Designing a minibinder against the ribosomal silencing factor RsfS

The starting design is a helical minibinder of 83 residues that rests mainly on its fourth helix, laid across strands and a neighbouring loop of the target, bacterial RsfS. Every structure and binding effect described here is computed rather than measured.

The target sequence: MNFRNLAKECAGLALTKKAKEILILDIRKLTSITDYFVICNGRSNIHVETIAESIVSKLKGKGIRPLHIEGEKQAQWLLIDYVGVIVHVFYEPTRKFYGLEKLWVEGKKVKFQEGKRKKPKRSSKL

The starting binder: SEEEEIRKLAEALVRAGATGLSPEELIRILLDAYREVRKVSRSGRRAVARRAVREIRREGGKELEPLIEILIRVLFYRLRRRQ

Folding the sequences together gives this model.
């Protein structure tokens, strides 16, 4: 299984459900527990559940099932464990992942800003 | 081993500036919590992990991000699974 591609697919599925502030973190240098985090937030508890259910349902249709799903009552945070990818869907008021970006100052996070690839424009050299 | 995985995570978190603790201080807190986790039911593991996070936050003098708390919980979940 290519976990980088799985992480990108999870982020794309979250985007189609209008999840906000979607971020993919490559954490392989931090720990061997998993390879990637996919982090996003929803605007309401129901939206958080909808995002998570969409990801699980779509990947299940591809034969990819989560190892574990965990979350607090009231859906303030849901975790979907796909072994090499862990998806985190936060309720928007509890989104604290902005501070996590300071944790990953070595550029891995910056280079992997989520599916928004900026087209290499050219060569504007300089 | 479980202790080695805890050490690796602690060192990475300290290196990243995630806590105000030395690696040795963080390793101690996590190992104590892991030993407690072995003694509780599955439903009690989250409470153990949250207490460890509160101790890290208090002793380090620094607010921890929820994702660090999640990493700690995933670590304990995954280590237990190997048994």
């Amino acid at each position: 299984m290519n976990f980088r591609n799985l992480a990108k697919e999870c982020a794309g599925l979250a985007l189609t459900k209008k999840a906000k502030e979607i971020l993919i973190l490559d954490i392989r240098k931090l720990t061997s527990i998993t390879d990637y985090f996919v982090i996003c937030n929803g605007r309401s508890n129901i939206h958080v559940e909808t995002i998570a259910e969409s990801i699980v349902s779509k990947l299940k249709g591809k034969g990819i099932r989560p190892l574990h799903i965990e979350g607090e009552k009231q859906a303030q945070w849901l975790l979907i464990d796909y072994v090499g990818v862990i998806v985190h869907v936060f309720y928007e008021p509890t989104r604290k992942f902005y501070g996590l970006e300071k944790l990953w100052v070595e550029g891995k996070k910056v280079k992997f800003q989520e599916g928004k690839r900026k087209k290499p424009k050219r060569s504007s050299k300089l | 081993s479980e202790e080695e995985e805890i050490r690796k995570l602690a060192e990475a978190l300290v290196r990243a500036g995630a806590t105000g603790l030395s690696p040795e201080e963080l390793i101690r807190i996590l190992l104590d919590a892991y030993r407690e986790v072995r003694k509780v039911s599955r439903s009690g593991r989250r409470a153990v992990a949250r207490r460890a996070v509160r101790e890290i936050r208090r002793e380090g003098g620094k607010e921890l991000e929820p994702l660090i708390e999640i990493l700690i919980r995933v670590l304990f979940y995954r280590l237990r699974r190997r048994q």

The binder's L67 and L71 sit against target F37, its I70 against target W77 and H88, and its V74 against target I33 and I86. Binder R78 hydrogen-bonds to the backbone of target I33 and V83 and forms a salt bridge with target D81. From the third helix, R46 and R50 pair with target E72. Mutations are always in the binder, and each design is made from and compared with the best so far, the working design.

Does the design with R50N, E65K, R78K and R81Q bind more tightly or more loosely? More loosely, the prediction says, and it has no reliable pose. Asparagine cannot keep R50's salt bridge, and lysine has R78's charge without its broad hydrogen-bonding head. Either loss could matter.

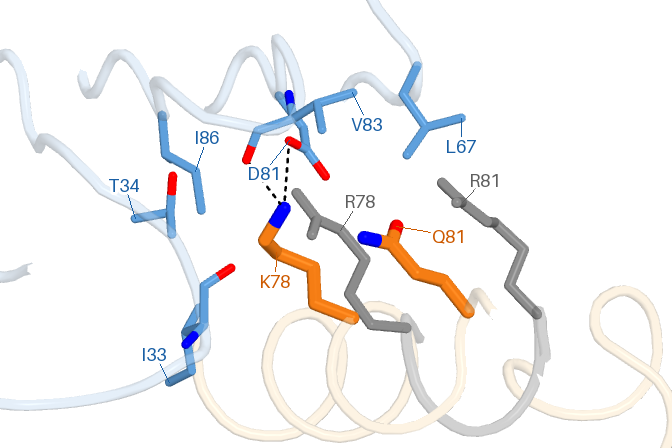
R78K and R81Q near target I33, L67, D81 and V83, with old side chains gray, new ones orange and target residues blue. Dashes in these pictures mark polar contacts in a single prediction; the text counts only contacts that most of the models share.

How does a design with L64N, V74L and Y77E compare? It probably outperforms the start by a wide margin, and becomes the working design. L74 keeps valine's contacts with target I33 and I86, N64 grazes target Y98, and E77 gives up tyrosine's contact with target H68 to sit near the like-charged target D81. These local changes hardly explain the gain, but the whole binder shifts. Its L67 leaves target F37, and the first helix joins in, with E5 hydrogen-bonding to target S32 and L9 touching target W104.

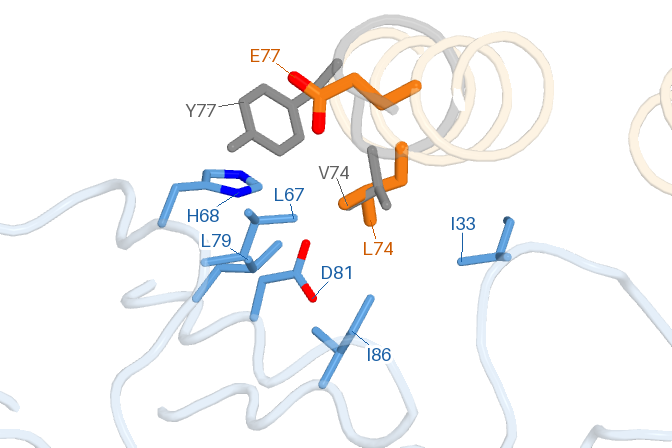
V74L and Y77E beside target I33, H68, D81 and I86.

Do K8V, L75V, E77L and R78H make a better, worse or equivalent binder? A much worse one is predicted, with no dependable pose. Removing E77's charge might seem helpful, but valine shortens the side chain touching target I33, and histidine probably cannot reach the target S32 backbone as R78 does.

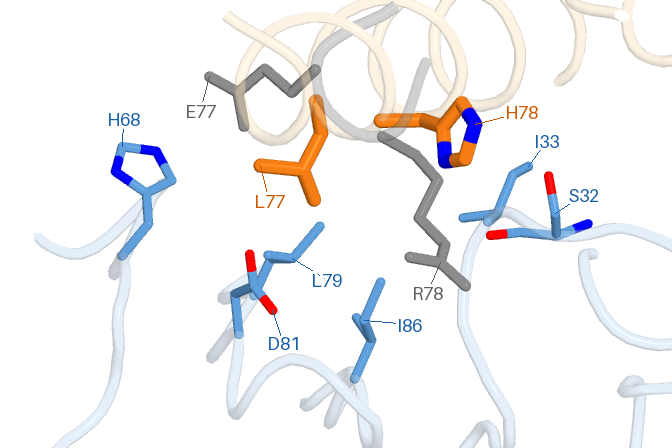
R78H and E77L near target S32, I33 and D81.

What do K39R, P66E and L71Q do to complex formation? It is predicted to be about unaffected, so the working design stays. E66 adds a hydrogen bond to target Y98. Q71 trades leucine's packing on target L100 and W104 for contact with L103 and a hydrogen bond to W104, perhaps an even exchange. Position 39 stays off the target.

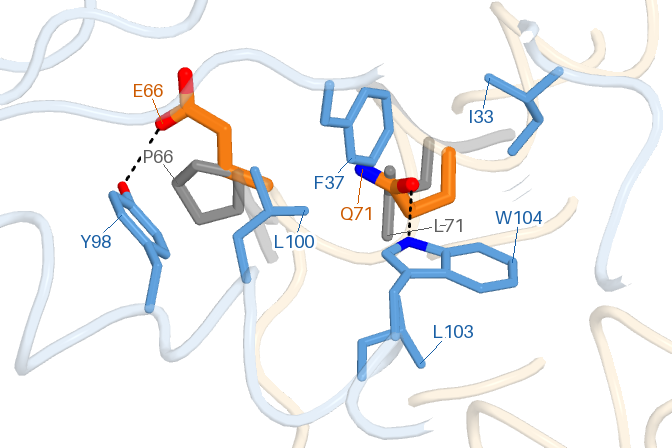
L71Q and P66E with target Y98, L100, L103 and W104.

If the binder carried P66E and I70N, would binding get stronger? No, it is expected to stay about the same. E66 touches target W77 and hydrogen-bonds to Y98, while N70 keeps isoleucine's contact with target W77 and adds L79. The extra contacts bring no clear gain, and neither mutation is kept.

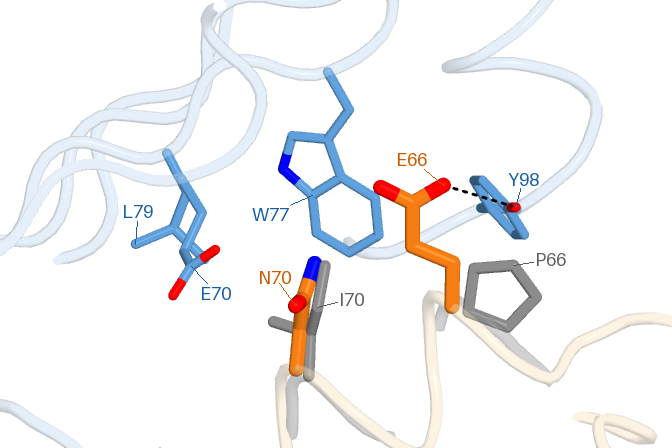
I70N and P66E beside target W77, L79 and Y98.

Would R46F, N64E, L74A and E77N tighten or loosen binding? The prediction is far looser, with no convincing pose. R46 and N64 only brush the target, so the likeliest cause is L74A, since a methyl group cannot fill leucine's place against target I33 and I86.

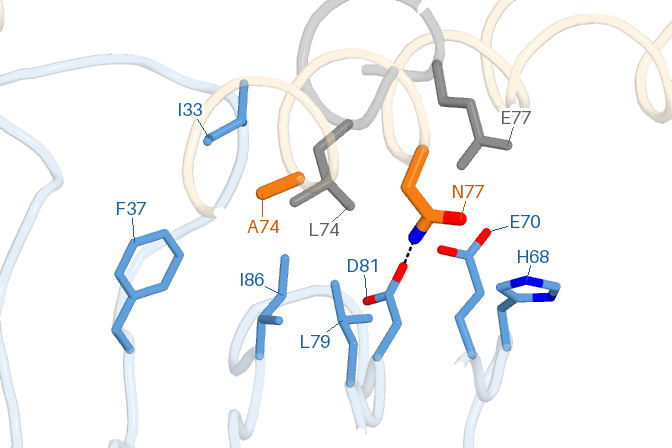
L74A and E77N near target I33, D81 and I86.

How do A12I, R54E, P66E and I72M measure up? This design probably outperforms the working design, and all four mutations carry forward. Where alanine touches only target L103, the larger I12 also reaches W104, and E66 spans target W77 and Y98. Positions 54 and 72 make no lasting contact, and the binder's L9 and A16 lose theirs. Since P66E has shown no gain in earlier company, I12's hydrophobic packing is a plausible, though unproven, explanation.

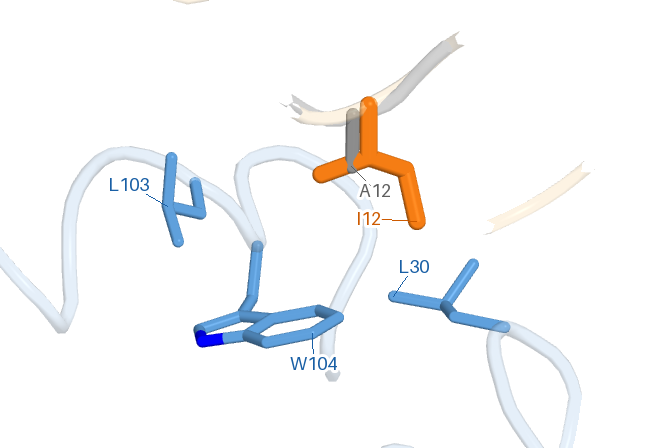
A12I beside target L30, L103 and W104.

Is the binder better, worse or equivalent with G20D and I70N? Worse, by prediction. Position 20 stays clear of the target and N70 still touches target W77, so the contacts do not explain the drop. A polar amide may suit that aromatic ring less well, although I70N was tolerated in an earlier design.

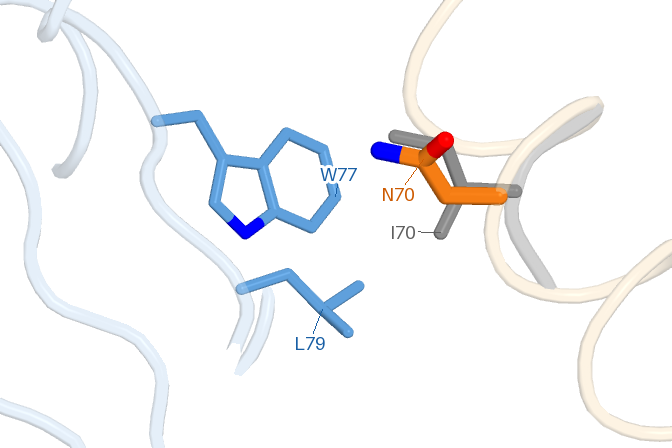
I70N next to target W77 and L79.

How does complex formation respond to R15W, L71D and R78Q? It is predicted to be strongly disfavoured, and the pose is uncertain. R15's hydrogen bond to the target L103 backbone and R78's salt bridge to target D81 both depend on side chains now gone. Aspartate also puts a charge where L71 nestles among target I33, L100 and W104.

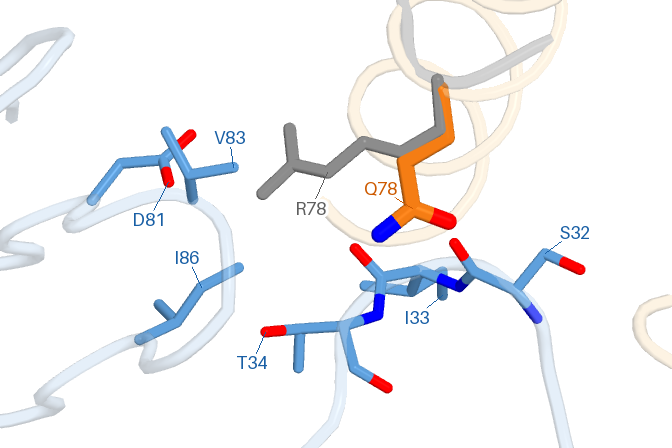
R78Q near target I33, D81 and V83, overlaid on the working design's pose.

Would E5Q, L67F and R78K strengthen binding? No, it is expected to weaken sharply, with no trustworthy pose. The swaps look mild, but each alters a contact: E5's hydrogen bonds to target S32, binder L67's fit against target W77 and L103, and R78's hold on the backbone of target I33 and V83.

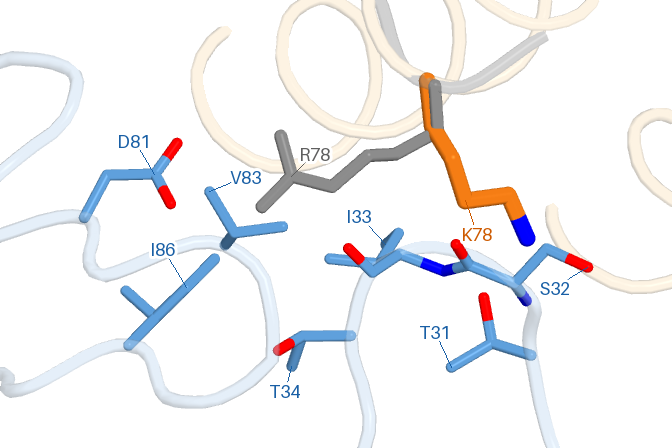
R78K near target I33, D81 and V83, overlaid on the working design's pose.

Is binding tighter or looser with E5Y and A16T? Much looser in the prediction, and the binder has no settled placement. Tyrosine probably cannot reproduce glutamate's hydrogen bonds to the side chain and backbone of target S32. Threonine, less suited to a helix than alanine, may also crowd target L103.

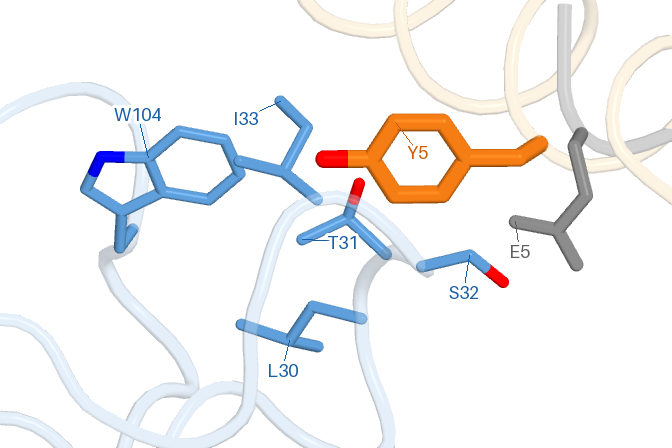
E5Y near target L30, S32 and W104, overlaid on the working design's pose.

How does a design with E59R and L71Q fare? It probably outperforms the working design, and takes its place. R59 has no stable target contact. Q71 again touches target L103 and hydrogen-bonds to W104, giving up leucine's packing on I33 and L100. Around it, binder L9, A16 and L67 regain target W104, L103 and Y98, respectively. L71Q was part of a neutral design earlier, so any benefit may depend on neighbours such as I12, or come from R59.

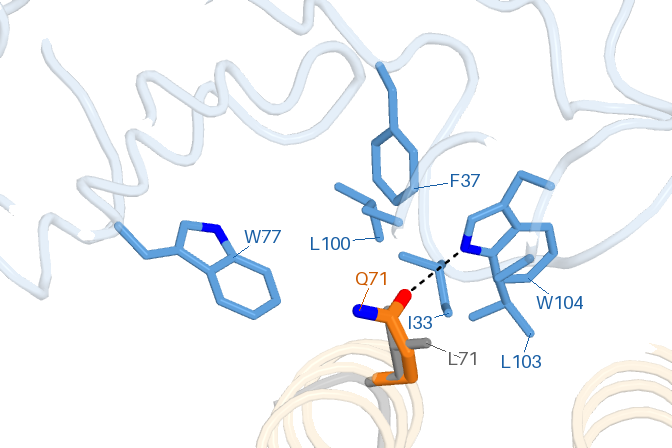
L71Q with target I33, L100, L103 and W104.

Better, worse or equivalent: what do L13W, R46L and R78N give? A far worse binder is predicted. W13 reaches target W104 as well as L103, but binder I12 loses both, suggesting crowding. L46 cannot keep the salt bridge that R46 now makes with target E70, and the short N78 loses the backbone hydrogen bonds to target I33 and V83.

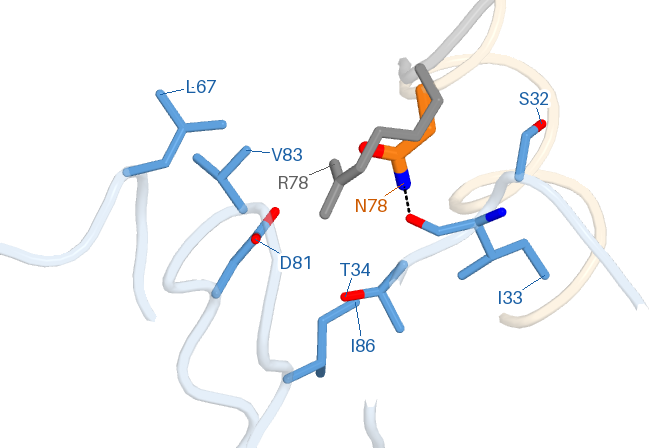
R78N beside target S32, I33 and V83.

What is the effect of Q71E, L74I and R82E on complex formation? It is predicted to be heavily disfavoured. E71 keeps the hydrogen bond to target W104 but brings a charge to a hydrophobic patch, which may be costly. I74 loses leucine's contact with target L79, and E82 loses arginine's hydrogen bond to target S32.

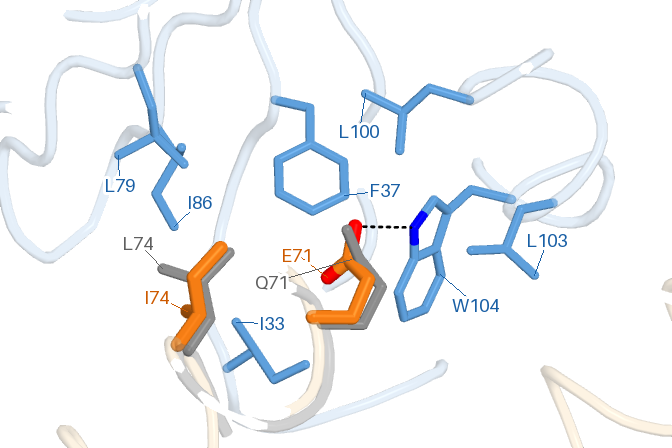
Q71E and L74I with target I33, L79, I86 and W104.

Would the binder hold more strongly with V37S, S41R and R45H? No, modelled binding stays about the same, and the working design stands. None of these positions has a lasting target contact before or after, although binder N64 loses a hydrogen bond to the target Y98 backbone.

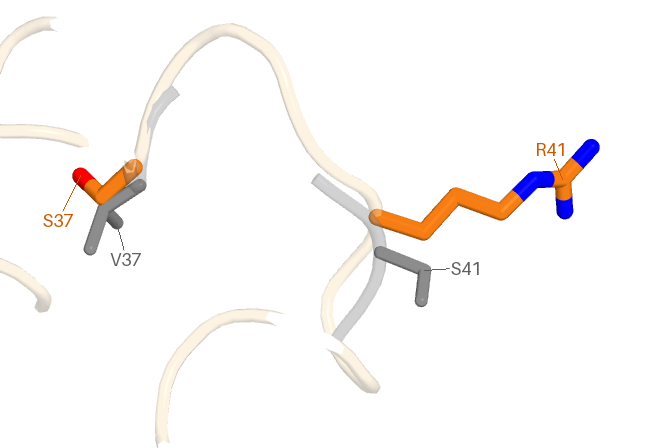
V37S and S41R, with no target residue close enough to be drawn.

Do E5D, L13Y, R46K and L67F make binding tighter or looser? Far looser is the prediction, with no clear pose. Aspartate may be too short to reach target S32, and lysine may pair differently with target E70. The aromatic rings could also overfill the space around target L103, which both leucines touch.

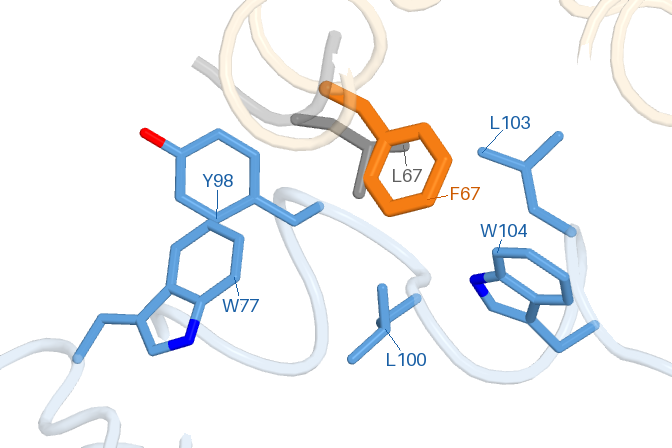
L67F among target W77, Y98, L100 and L103.

How does the combination of G20D, D32E and R82A compare? It probably matches the working design, which is retained. Binder positions 20 and 32 are off the interface, and alanine drops R82's hydrogen bond to target S32, so that bond appears dispensable. G20D passing quietly here also casts suspicion on I70N in their earlier pairing.

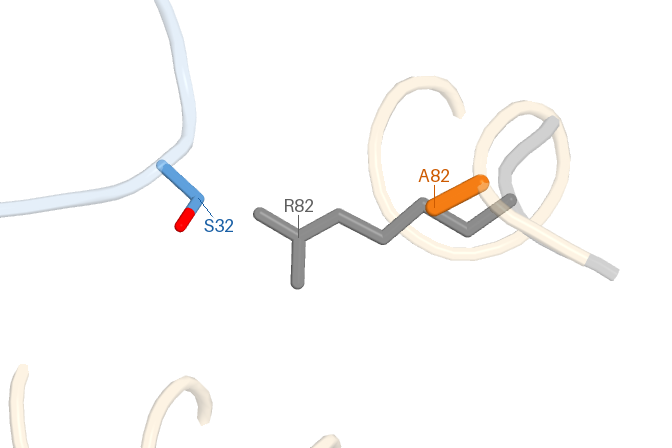
R82A beside target S32.

Do L9W, L13A, L67F and R78Y yield a better, worse or equivalent binder? The prediction is much worse, with no credible pose. The leucines that meet target Y98, L100, L103 and W104 all change size, and tyrosine probably cannot replace R78's backbone hydrogen bonds. The individual costs cannot be separated.

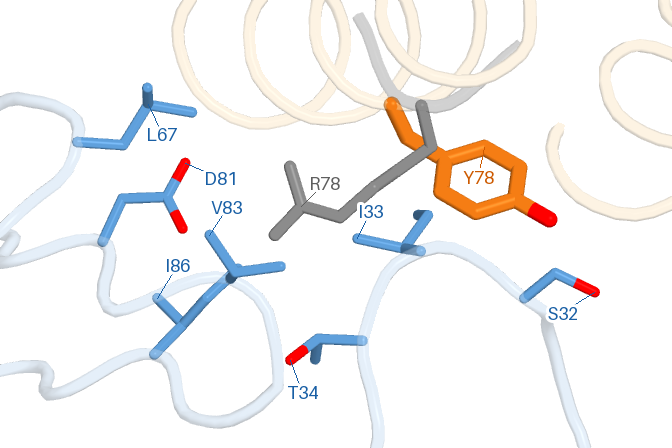
R78Y near target S32, I33, D81 and V83.

The best design overall is the one that introduced E59R and L71Q, and it also carries A12I, R54E, L64N, P66E, I72M, V74L and Y77E. It is predicted to bind far better than the start, with a confidently modelled interface.

Its sequence: SEEEEIRKLAEILVRAGATGLSPEELIRILLDAYREVRKVSRSGRRAVARRAVEEIRRRGGKENEELIEIQMRLLFERLRRRQ

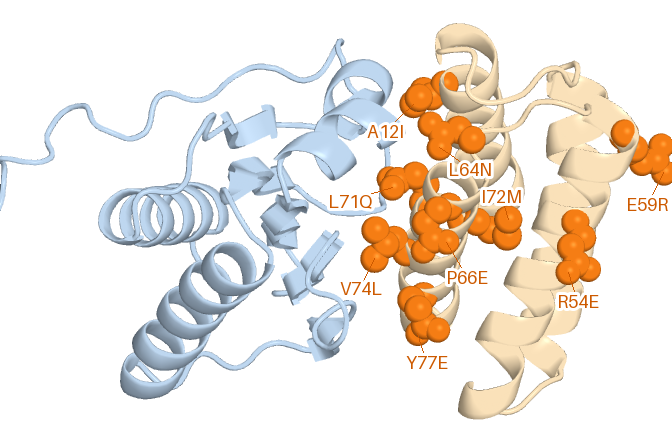
The final complex, with the target pale blue, the binder pale orange and side chains that differ from the start as orange spheres.

The predictions favor a binder that engages RsfS with both its first and fourth helices. Aliphatic side chains at binder positions 9, 12, 13 and 67 cover the target's helical patch of Y98, L100, L103 and W104, with a small A16 alongside and a neutral Q71 hydrogen-bonding to W104. Binder E66 and I70 rest on target W77, and L74 and L75 meet target I33, with L74 also reaching L79 and I86.

Around that core, the predictions favor glutamate at binder position 5 for target S32, arginine at 78 for the backbone of target I33 and V83, and arginines at 46 and 73 for target E70. Every design that replaces E5 or R78 fares worse, though always alongside other mutations. With the same caveat, the things to avoid are aromatic rings at binder positions 9, 13 and 67, a negative charge at 71, and a smaller or beta-branched side chain at 74.